# Shaping a nanobody against a CRIB domain-containing protein

Our starting design is a nanobody of 116 residues, and the prediction cannot place it on its target with any confidence. That target is a CRIB domain-containing protein, possibly just one domain of it.

Target sequence: MTTTYRLKDGDRVVATSPADFLHQLHIGSRFDSEGTDTEYMHRFAQRLQELEGYFVSTESPDAFLADLVAHGFVIQER

Starting nanobody: QVQLVESGGGLVQPRGSLRLSCAASGFTFNFLRVSWYRQAPGKEREMVSTISLLTERDNYSDSVKGRFTISRDNAKNTVYLHMNSLKPEDTAVYYCNALSSRGNPWGQGTQVTVSS

Computed backbone of the complex, before any changes:
């Protein structure tokens, strides 16, 4: 089952789970594709804090995505 | 008040190359996304390329895929559009546009002319 996520920055990510959401976000990044999905998640959270001024959990992909939705950065379309 | 300033346009021969720059001047905002648009005479403004400064994902219109590349400076105030294999159809005014929490400014544009 796939879900479409719309990002505040105007991008869209189609994924089957929170872990897949993180993975798709990571592998689609031309300038930040190094390392593991977990390492990417930490780099992303740091950039988000610098640009938007709030924190999101990096304890798991589920918590990461939930916090992005809660702060309005991500809208789940289905 | 932040203004975006495009530069690097000019007259170039077919199959030539140009690099456009989009720089913030004056009061600086943190940007989430920077996009390049173009508008040819008598046509609607169309998206060319875009980059998220947060996700670091880039995208291109079908008409420029494989020929144009968007990039950013590590200093984070300048975004470039690298245009290769230019065609007369690429002739247009090129605008940059930024998305931020504080606004969505446009530049004044830079002319690119590809002569046959």
């Amino acid at each position: 089952m796939t879900t479409t996520y719309r990002l505040k920055d105007g991008d869209r990510v189609v994924a089957t789970s929170p872990a897949d959401f993180l993975h798709q976000l990571h592998i689609g990044s031309r300038f930040d594709s190094e390392g593991t999905d977990t390492e990417y998640m930490h780099r992303f959270a740091q950039r988000l804090q610098e640009l938007e001024g709030y924190f999101v959990s990096t304890e798991s992909p589920d918590a990461f995505l939930a916090d992005l939705v809660a702060h309005g950065f991500v809208i789940q379309e289905r | 008040q932040v203004q975006l300033v495009e530069s690097g346009g000019g007259l170039v021969q077919p199959r030539g190359s140009l690099r456009l720059s989009c720089a913030a001047s004056g009061f600086t905002f943190n940007f989430l996304r920077v996009s390049w648009y173009r508008q040819a005479p008598g046509k609607e403004r169309e998206m060319v390329s875009t980059i998220s400064l947060l996700t670091e994902r880039d995208n291109y219109s079908d008409s420029v895929k494989g020929r144009f590349t968007i990039s950013r400076d590590n200093a984070k105030n300048t975004v470039y559009l690298h245009m290769n294999s230019l065609k007369p159809e690429d002739t247009a005014v090129y605008y940059c546009n930024a998305l931020s929490s504080r606004g969505n400014p446009w530049g004044q544009g830079t002319q690119v002319t590809v002569s046959s």

All structures and outcomes here come from computation, and none from experiment. Residues are numbered sequentially along each chain, without an antibody numbering scheme. Every change is made in the binder, on the incumbent, meaning the best design so far.

## 1. Positions 55, 56 and 58

Problem: Do Thr55→Ile, Glu56→Ile and Asp58→Glu leave the predicted affinity intact?

Solution: No, predicted affinity drops. These changes make the binder's CDR2 loop greasier, but neither design settles into a reliable position, so contacts cannot tell us why. The starting design stays.

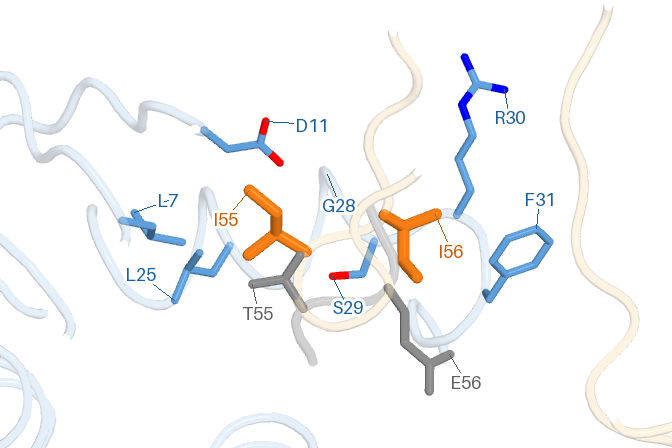
Thr55→Ile and Glu56→Ile near target Leu25, Arg30 and Phe31, with old side chains gray, new ones orange and target residues blue. In every panel, a dashed line is a polar contact in that particular model; the text counts only contacts that most of the models share.

## 2. Positions 33, 56 and 58

Problem: Would Arg33→Lys in CDR1, with Glu56→Trp and Asp58→Thr, strengthen the modelled grip?

Solution: No, the modelled grip weakens. CDR2 gives up negative charge and gains a bulky ring, yet the placement remains uncertain and offers no explanation.

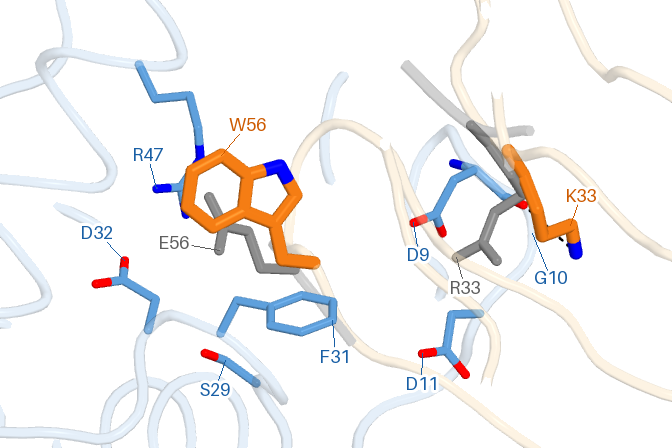
Glu56→Trp and Arg33→Lys near target Asp9, Asp11 and Phe31.

## 3. Positions 32, 54 and 57

Problem: Could Leu32→Ile, Leu54→Gln and Arg57→Lys boost predicted binding?

Solution: No, they likely reduce it. The largest chemical shift makes binder position 54 polar, but without a dependable pose we cannot single it out.

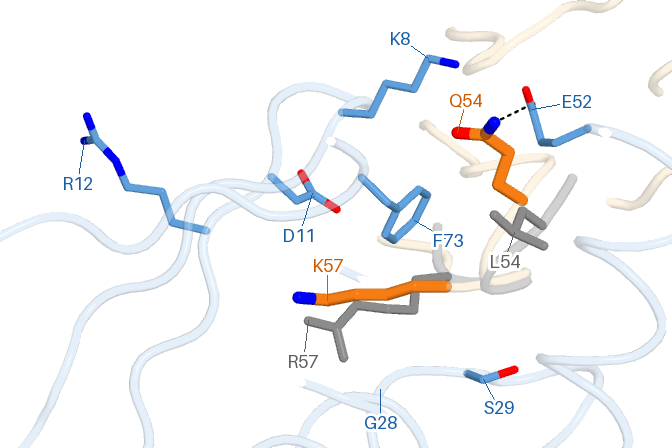
Leu54→Gln and Arg57→Lys near target Asp11, Glu52 and Phe73.

## 4. Positions 30, 56 and 59

Problem: Do Asn30→Arg, Glu56→Gly and Asn59→Leu represent an improvement in computed binding?

Solution: Yes, a computed improvement, and a defined pose appears. The binder's Gly56 hydrogen-bonds, backbone to backbone, with target Arg30 and Phe31. Its Leu59 rests against target Asp11, and its own Arg30 grazes target Leu51.

Small, flexible glycine may let the backbones approach, although we cannot divide the credit. All three changes carry forward in the new incumbent.

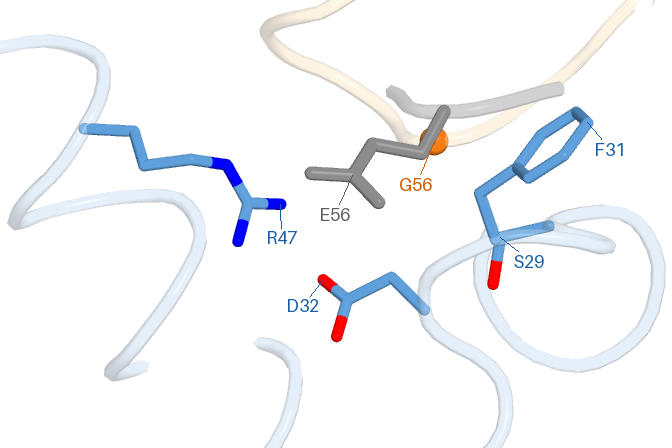
Glu56→Gly near target Ser29, Phe31, Asp32 and Arg47.

## 5. Positions 55, 56 and 58

Problem: Would a mutant with Thr55→Ile, Gly56→Leu and Asp58→Glu be predicted to bind less well than the incumbent?

Solution: Yes, far less well in the prediction, with no trustworthy pose left. In the incumbent, Thr55 lies against target Leu25 and Phe44, and its backbone bonds to target Tyr40. The binder's Asp58 forms a salt bridge with target Arg30 and touches target Phe31, where Gly56 also bonds. Enlarging all three side chains may crowd this close fit.

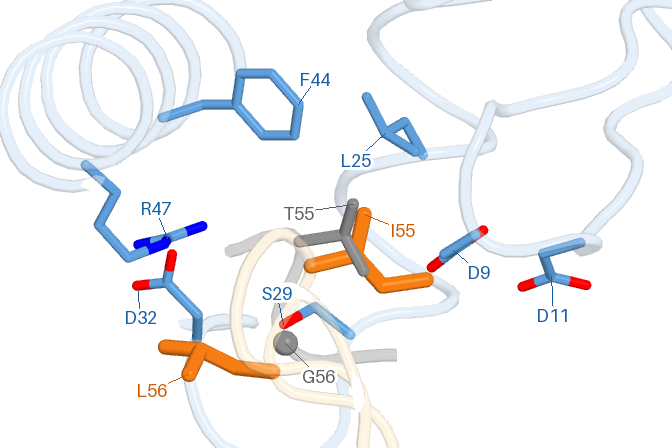
Thr55→Ile and Gly56→Leu near target Leu25, Asp32 and Phe44.

## 6. Positions 30, 54 and 58

Problem: What would you expect Arg30→Pro, Leu54→Arg and Asp58→Ala to do to binding?

Solution: They probably weaken it greatly, and the model can no longer place the binder. The incumbent's Leu54 nestles among target Phe44, Arg47, Leu48 and Phe73, a largely hydrophobic patch whose one charge is positive. Arginine seems ill suited there. Alanine also cannot replace the salt bridge of binder Asp58, and proline constrains CDR1.

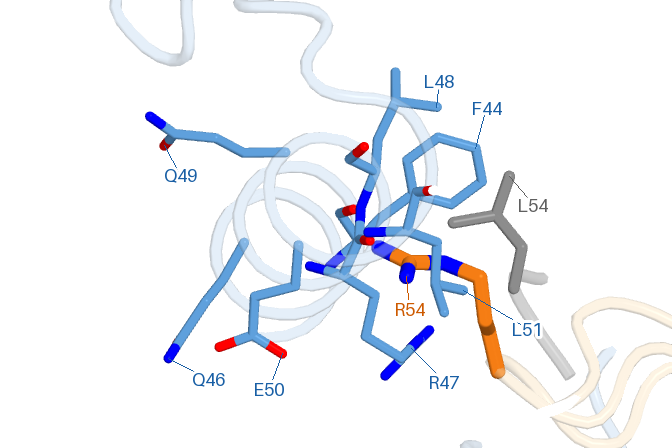
Leu54→Arg, laid onto the earlier design's pose, near target Phe44, Arg47 and Leu48.

## 7. Positions 30 and 59

Problem: Do Arg30→Gln and Leu59→Phe leave the predicted affinity intact?

Solution: Yes, predicted affinity is about the same. Binder Gln30 brushes target Leu51 as arginine did, and binder Phe59 takes over leucine's contact with target Asp11. Both positions appear to have some latitude. With no clear gain, the incumbent stays.

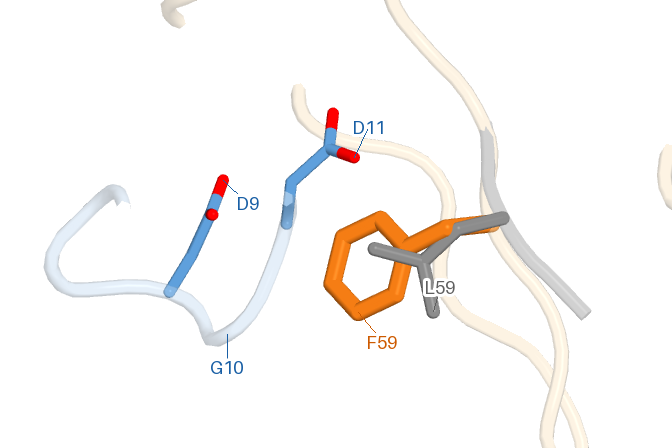
Leu59→Phe near target Asp9, Gly10 and Asp11.

## 8. Position 53

Problem: Would Leu53→Trp strengthen the modelled grip?

Solution: Yes, it strengthens modelled binding greatly. The binder's Leu53 only skims target Arg47, whereas Trp53 hydrogen-bonds to it through the backbone. This change stands alone and earns the credit, but the ring shows no packing against the target, so contacts do not fully explain the gain. Perhaps it helps CDR2 hold a favorable shape. Trp53 joins the incumbent.

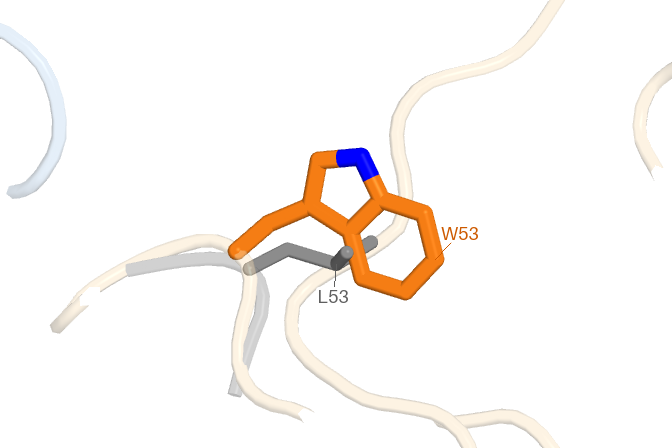
Leu53→Trp, with no target residue close enough to be drawn.

## 9. Positions 53, 54 and 58

Problem: Could Trp53→Gln, Leu54→Asp and Asp58→Tyr boost predicted binding?

Solution: No, they likely reduce it sharply, and the pose becomes unreliable. The binder loses its tryptophan and the acid that pairs with target Arg30. Its Asp54 would also bring a charge among target Phe44, Leu48 and Phe73, where shedding water is costly. Any of these could contribute.

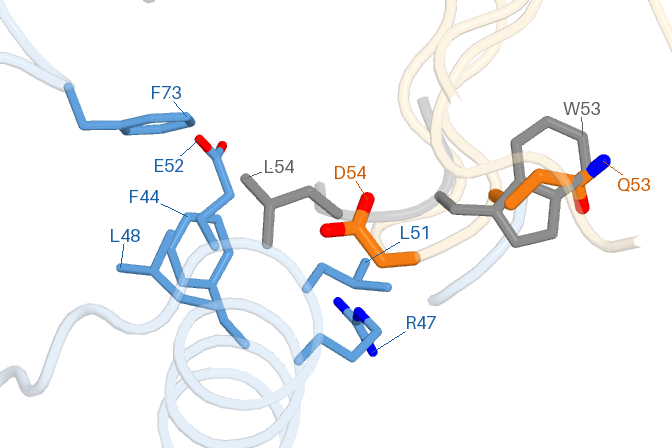
Leu54→Asp and Trp53→Gln, laid onto the earlier design's pose, near target Phe44, Arg47 and Phe73.

## 10. Positions 56, 57 and 58

Problem: Do Gly56→Glu, Arg57→Leu and Asp58→Asn represent an improvement in computed binding?

Solution: No, a large computed regression, without a credible pose. The incumbent's Arg57 forms a salt bridge with target Asp11, bonds to the backbone of target Gln24 and Leu25, and lies along target Leu25, Gly28 and Ser29. Leucine can supply none of those polar links. The binder's Asn58 lacks the charge for its salt bridge, while Glu56 restores a residue of the unsettled starting design.

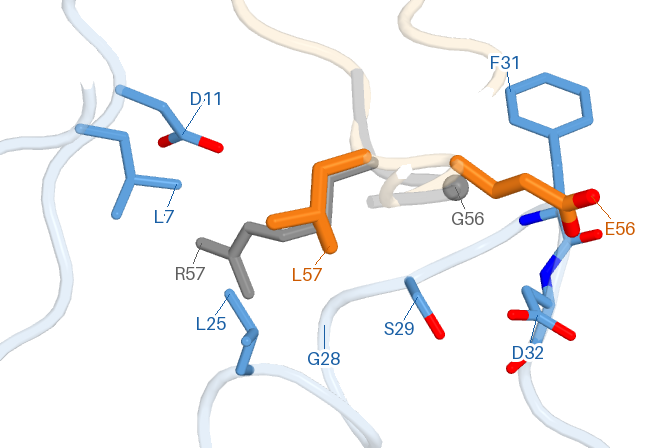
Arg57→Leu and Gly56→Glu, laid onto the earlier design's pose, near target Asp11, Leu25 and Phe31.

## 11. Positions 32 and 54

Problem: Would a mutant with Leu32→Ile and Leu54→Ile be predicted to bind less well than the incumbent?

Solution: No, it is predicted to bind better. Binder Ile54 keeps leucine's contacts with target Phe44, Leu48 and Phe73, and the backbone bond to target Arg47. Its packing shifts from that arginine to target Leu51. Meanwhile, binder Ile32 lets go of target Leu51 but stays against target Glu52.

Isoleucine branches nearer the backbone and may fit the hydrophobic patch better, though neither change is tested alone. Both pass into the new incumbent.

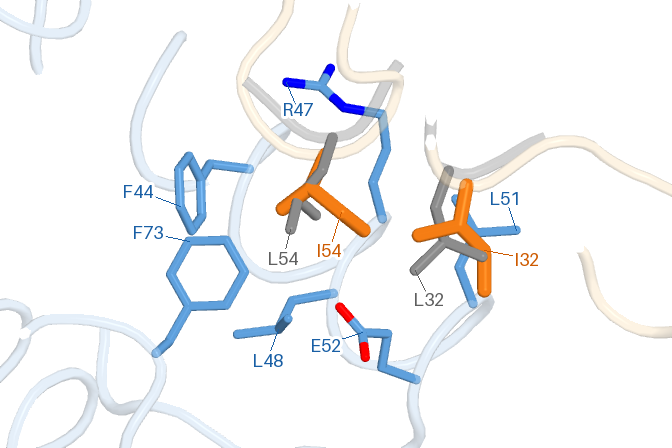
Leu54→Ile and Leu32→Ile near target Phe44, Leu48, Leu51, Glu52 and Phe73.

## 12. Positions 53, 57 and 59

Problem: What do you expect from Trp53→Ile, Arg57→Ser and Leu59→Lys?

Solution: Probably much weaker binding, though the model retains a pose. Binder Ile53 keeps the backbone bond to target Arg47 and adds contact with target Leu51. Binder Ser57, however, manages only a hydrogen bond to target Asp11, giving up arginine's reach across target Gln24 to Ser29. The binder's Thr55 and Arg72 also lose target Phe73 and Phe31, respectively.

New salt bridges do form, from binder Lys59 to target Asp11 and from binder Arg33 to target Asp9 and Asp11. They apparently cannot offset the losses.

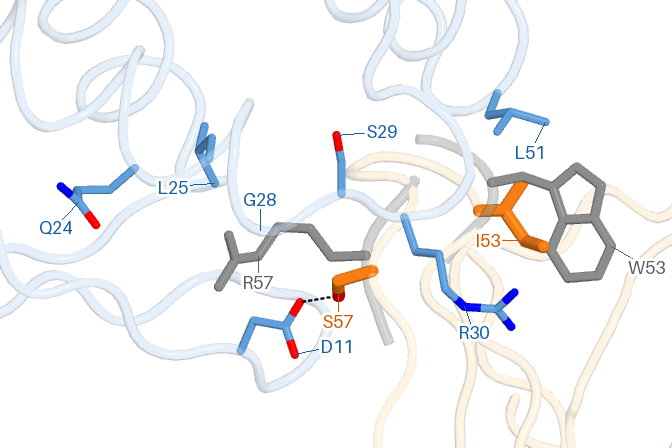
Arg57→Ser and Trp53→Ile near target Asp11, Gln24, Leu25 and Leu51.

## 13. Position 56

Problem: Does Gly56→Arg leave the predicted affinity intact?

Solution: No, predicted affinity drops. The backbone bonds to target Arg30 and Phe31 survive, so they do not strictly require glycine. The new side chain even touches target Phe31, Asp32 and Arg47. But it brings a positive charge close to that Arg47, and the binder's framework Arg72 loses target Phe31. Repulsion and crowding plausibly outweigh the added contact.

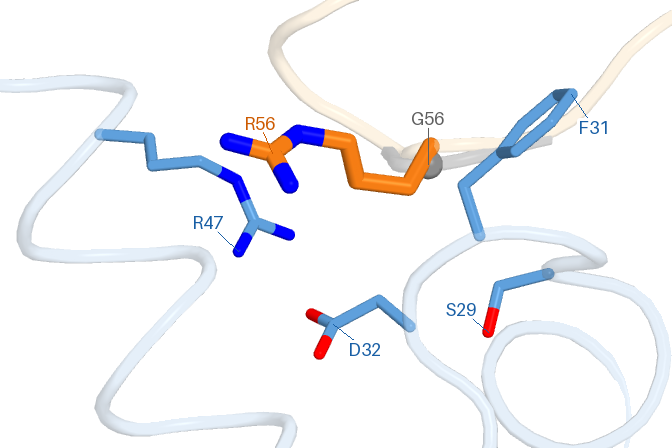
Gly56→Arg near target Phe31, Asp32 and Arg47.

## 14. Positions 55, 56 and 59

Problem: Would Thr55→Glu, Gly56→Phe and Leu59→Arg strengthen the modelled grip?

Solution: No, the modelled grip is far weaker and the placement doubtful. The incumbent's Thr55 sits against target Phe44 and Phe73, unwelcoming neighbors for a charge, and binder Phe56 adds bulk where the backbones meet. Binder Arg59 might suit target Asp11, but we have no pose in which to check.

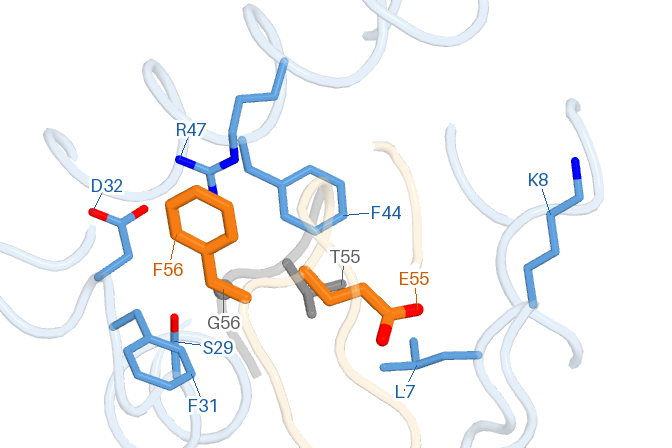
Thr55→Glu and Gly56→Phe near target Phe31, Phe44 and Arg47.

## 15. Position 58

Problem: Could Asp58→Glu boost predicted binding?

Solution: No, it likely reduces binding by a wide margin. Binder Glu58 retains the salt bridge with target Arg30 but loses contact with target Phe31, while binder Leu59 newly touches target Gly10. The charge is unchanged and the side chain is just one carbon longer, so we infer that length matters here.

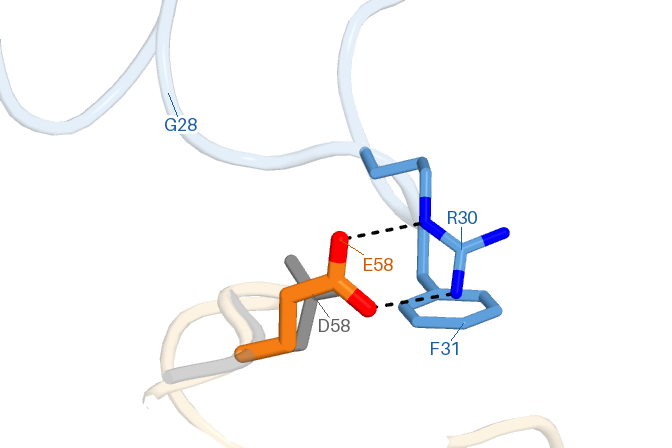
Asp58→Glu near target Gly28, Arg30 and Phe31.

## 16. Positions 30 and 58

Problem: Do Arg30→Lys and Asp58→Met represent an improvement in computed binding?

Solution: No, a severe computed regression. Binder Met58 still touches target Arg30, but both the salt bridge and the contact with target Phe31 vanish. Binder Lys30 only grazes target Leu51, against which arginine now rests in the incumbent.

Binder Leu59 again picks up target Gly10, while binder Arg57 and Ile70 lose hydrogen bonds to target Leu25 and Arg30, respectively. Together with mutant 15, this suggests that the short aspartate helps align its neighbors.

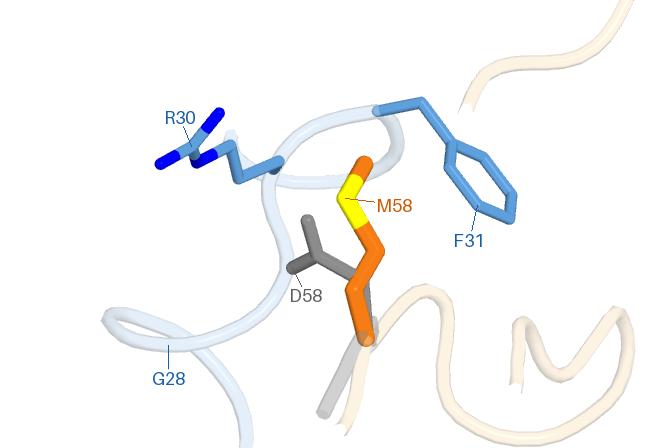
Asp58→Met near target Gly28, Arg30 and Phe31.

## 17. Positions 54, 55 and 56

Problem: Would a mutant with Ile54→Phe, Thr55→Ile and Gly56→Asp be predicted to bind less well than the incumbent?

Solution: Yes, much less well in the prediction, with no settled pose. The incumbent's Ile54 and Thr55 already lie against target Phe44 and Phe73, so larger side chains may overfill the space. Binder Asp56 also adds a charge beside the paired backbones.

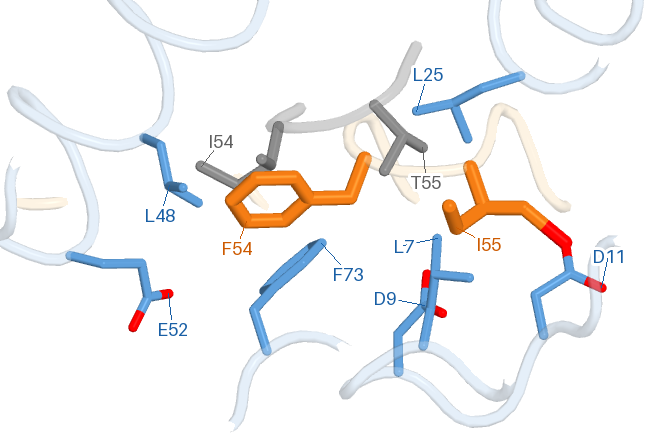
Ile54→Phe and Thr55→Ile near target Leu25, Leu48 and Phe73.

## 18. Positions 54, 55 and 58

Problem: What would you expect Ile54→Phe, Thr55→Ile and Asp58→Glu to do to binding?

Solution: They probably weaken it greatly, and the pose is again uncertain. Keeping binder Gly56 is not enough to hold the interface. Since Asp58→Glu is costly by itself, we cannot say how much harm comes from the added bulk at binder positions 54 and 55.

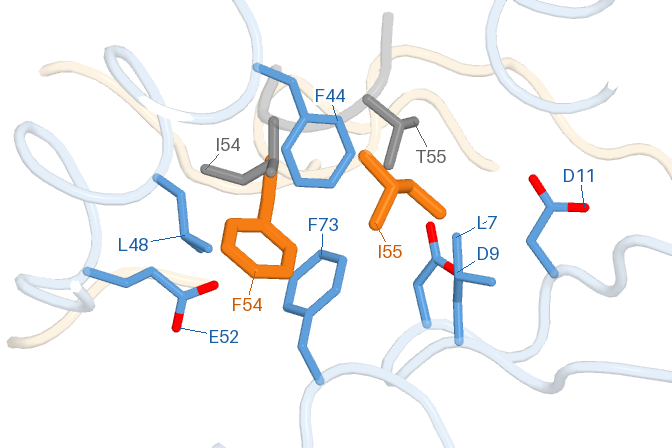
Ile54→Phe and Thr55→Ile, laid onto the earlier design's pose, near target Phe44, Leu48 and Phe73.

## What the target wants from a binder

The best design is mutant 11, which carries Asn30→Arg, Leu32→Ile, Leu53→Trp, Leu54→Ile, Glu56→Gly and Asn59→Leu. It is predicted to bind far better than the start, through a confidently modelled interface.

Final nanobody: QVQLVESGGGLVQPRGSLRLSCAASGFTFRFIRVSWYRQAPGKEREMVSTISWITGRDLYSDSVKGRFTISRDNAKNTVYLHMNSLKPEDTAVYYCNALSSRGNPWGQGTQVTVSS

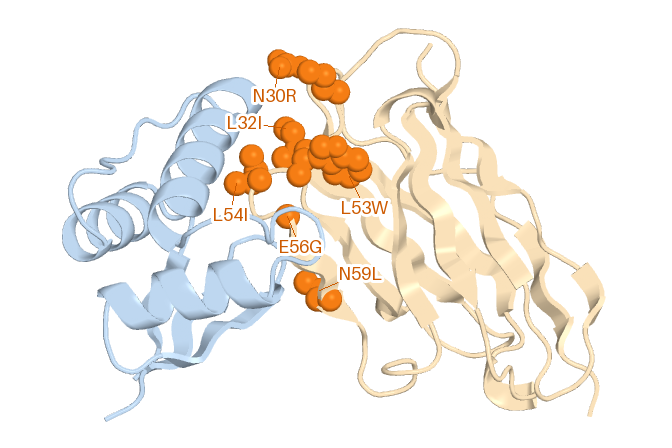
The whole final complex, with the target pale blue, the binder pale orange and side chains that differ from the start as orange spheres.

The predictions favor an interface carried by the binder's CDR2. They favor tryptophan at 53 and a branched hydrophobic residue at 54, where isoleucine meets the target's helical Phe44, Leu48 and Leu51 and its loop residue Phe73. A compact threonine suits 55, and glycine suits 56, against the backbone of target Arg30 and Phe31. Next come complementary charges: a long arginine at 57 for target Asp11, and a short aspartate at 58 for target Arg30.

The binder's CDR1 residues Arg30, Ile32 and Arg33 add support, as do its Ile51, Leu59 and framework Ile70 and Arg72. Positions 30 and 59 tolerate glutamine and phenylalanine together.

The predictions most directly discourage arginine at binder position 56 and a longer acid at 58. On the weaker evidence of combined changes, they also discourage charge or extra bulk at 54 and 55, replacing Arg57, and neutralizing Asp58.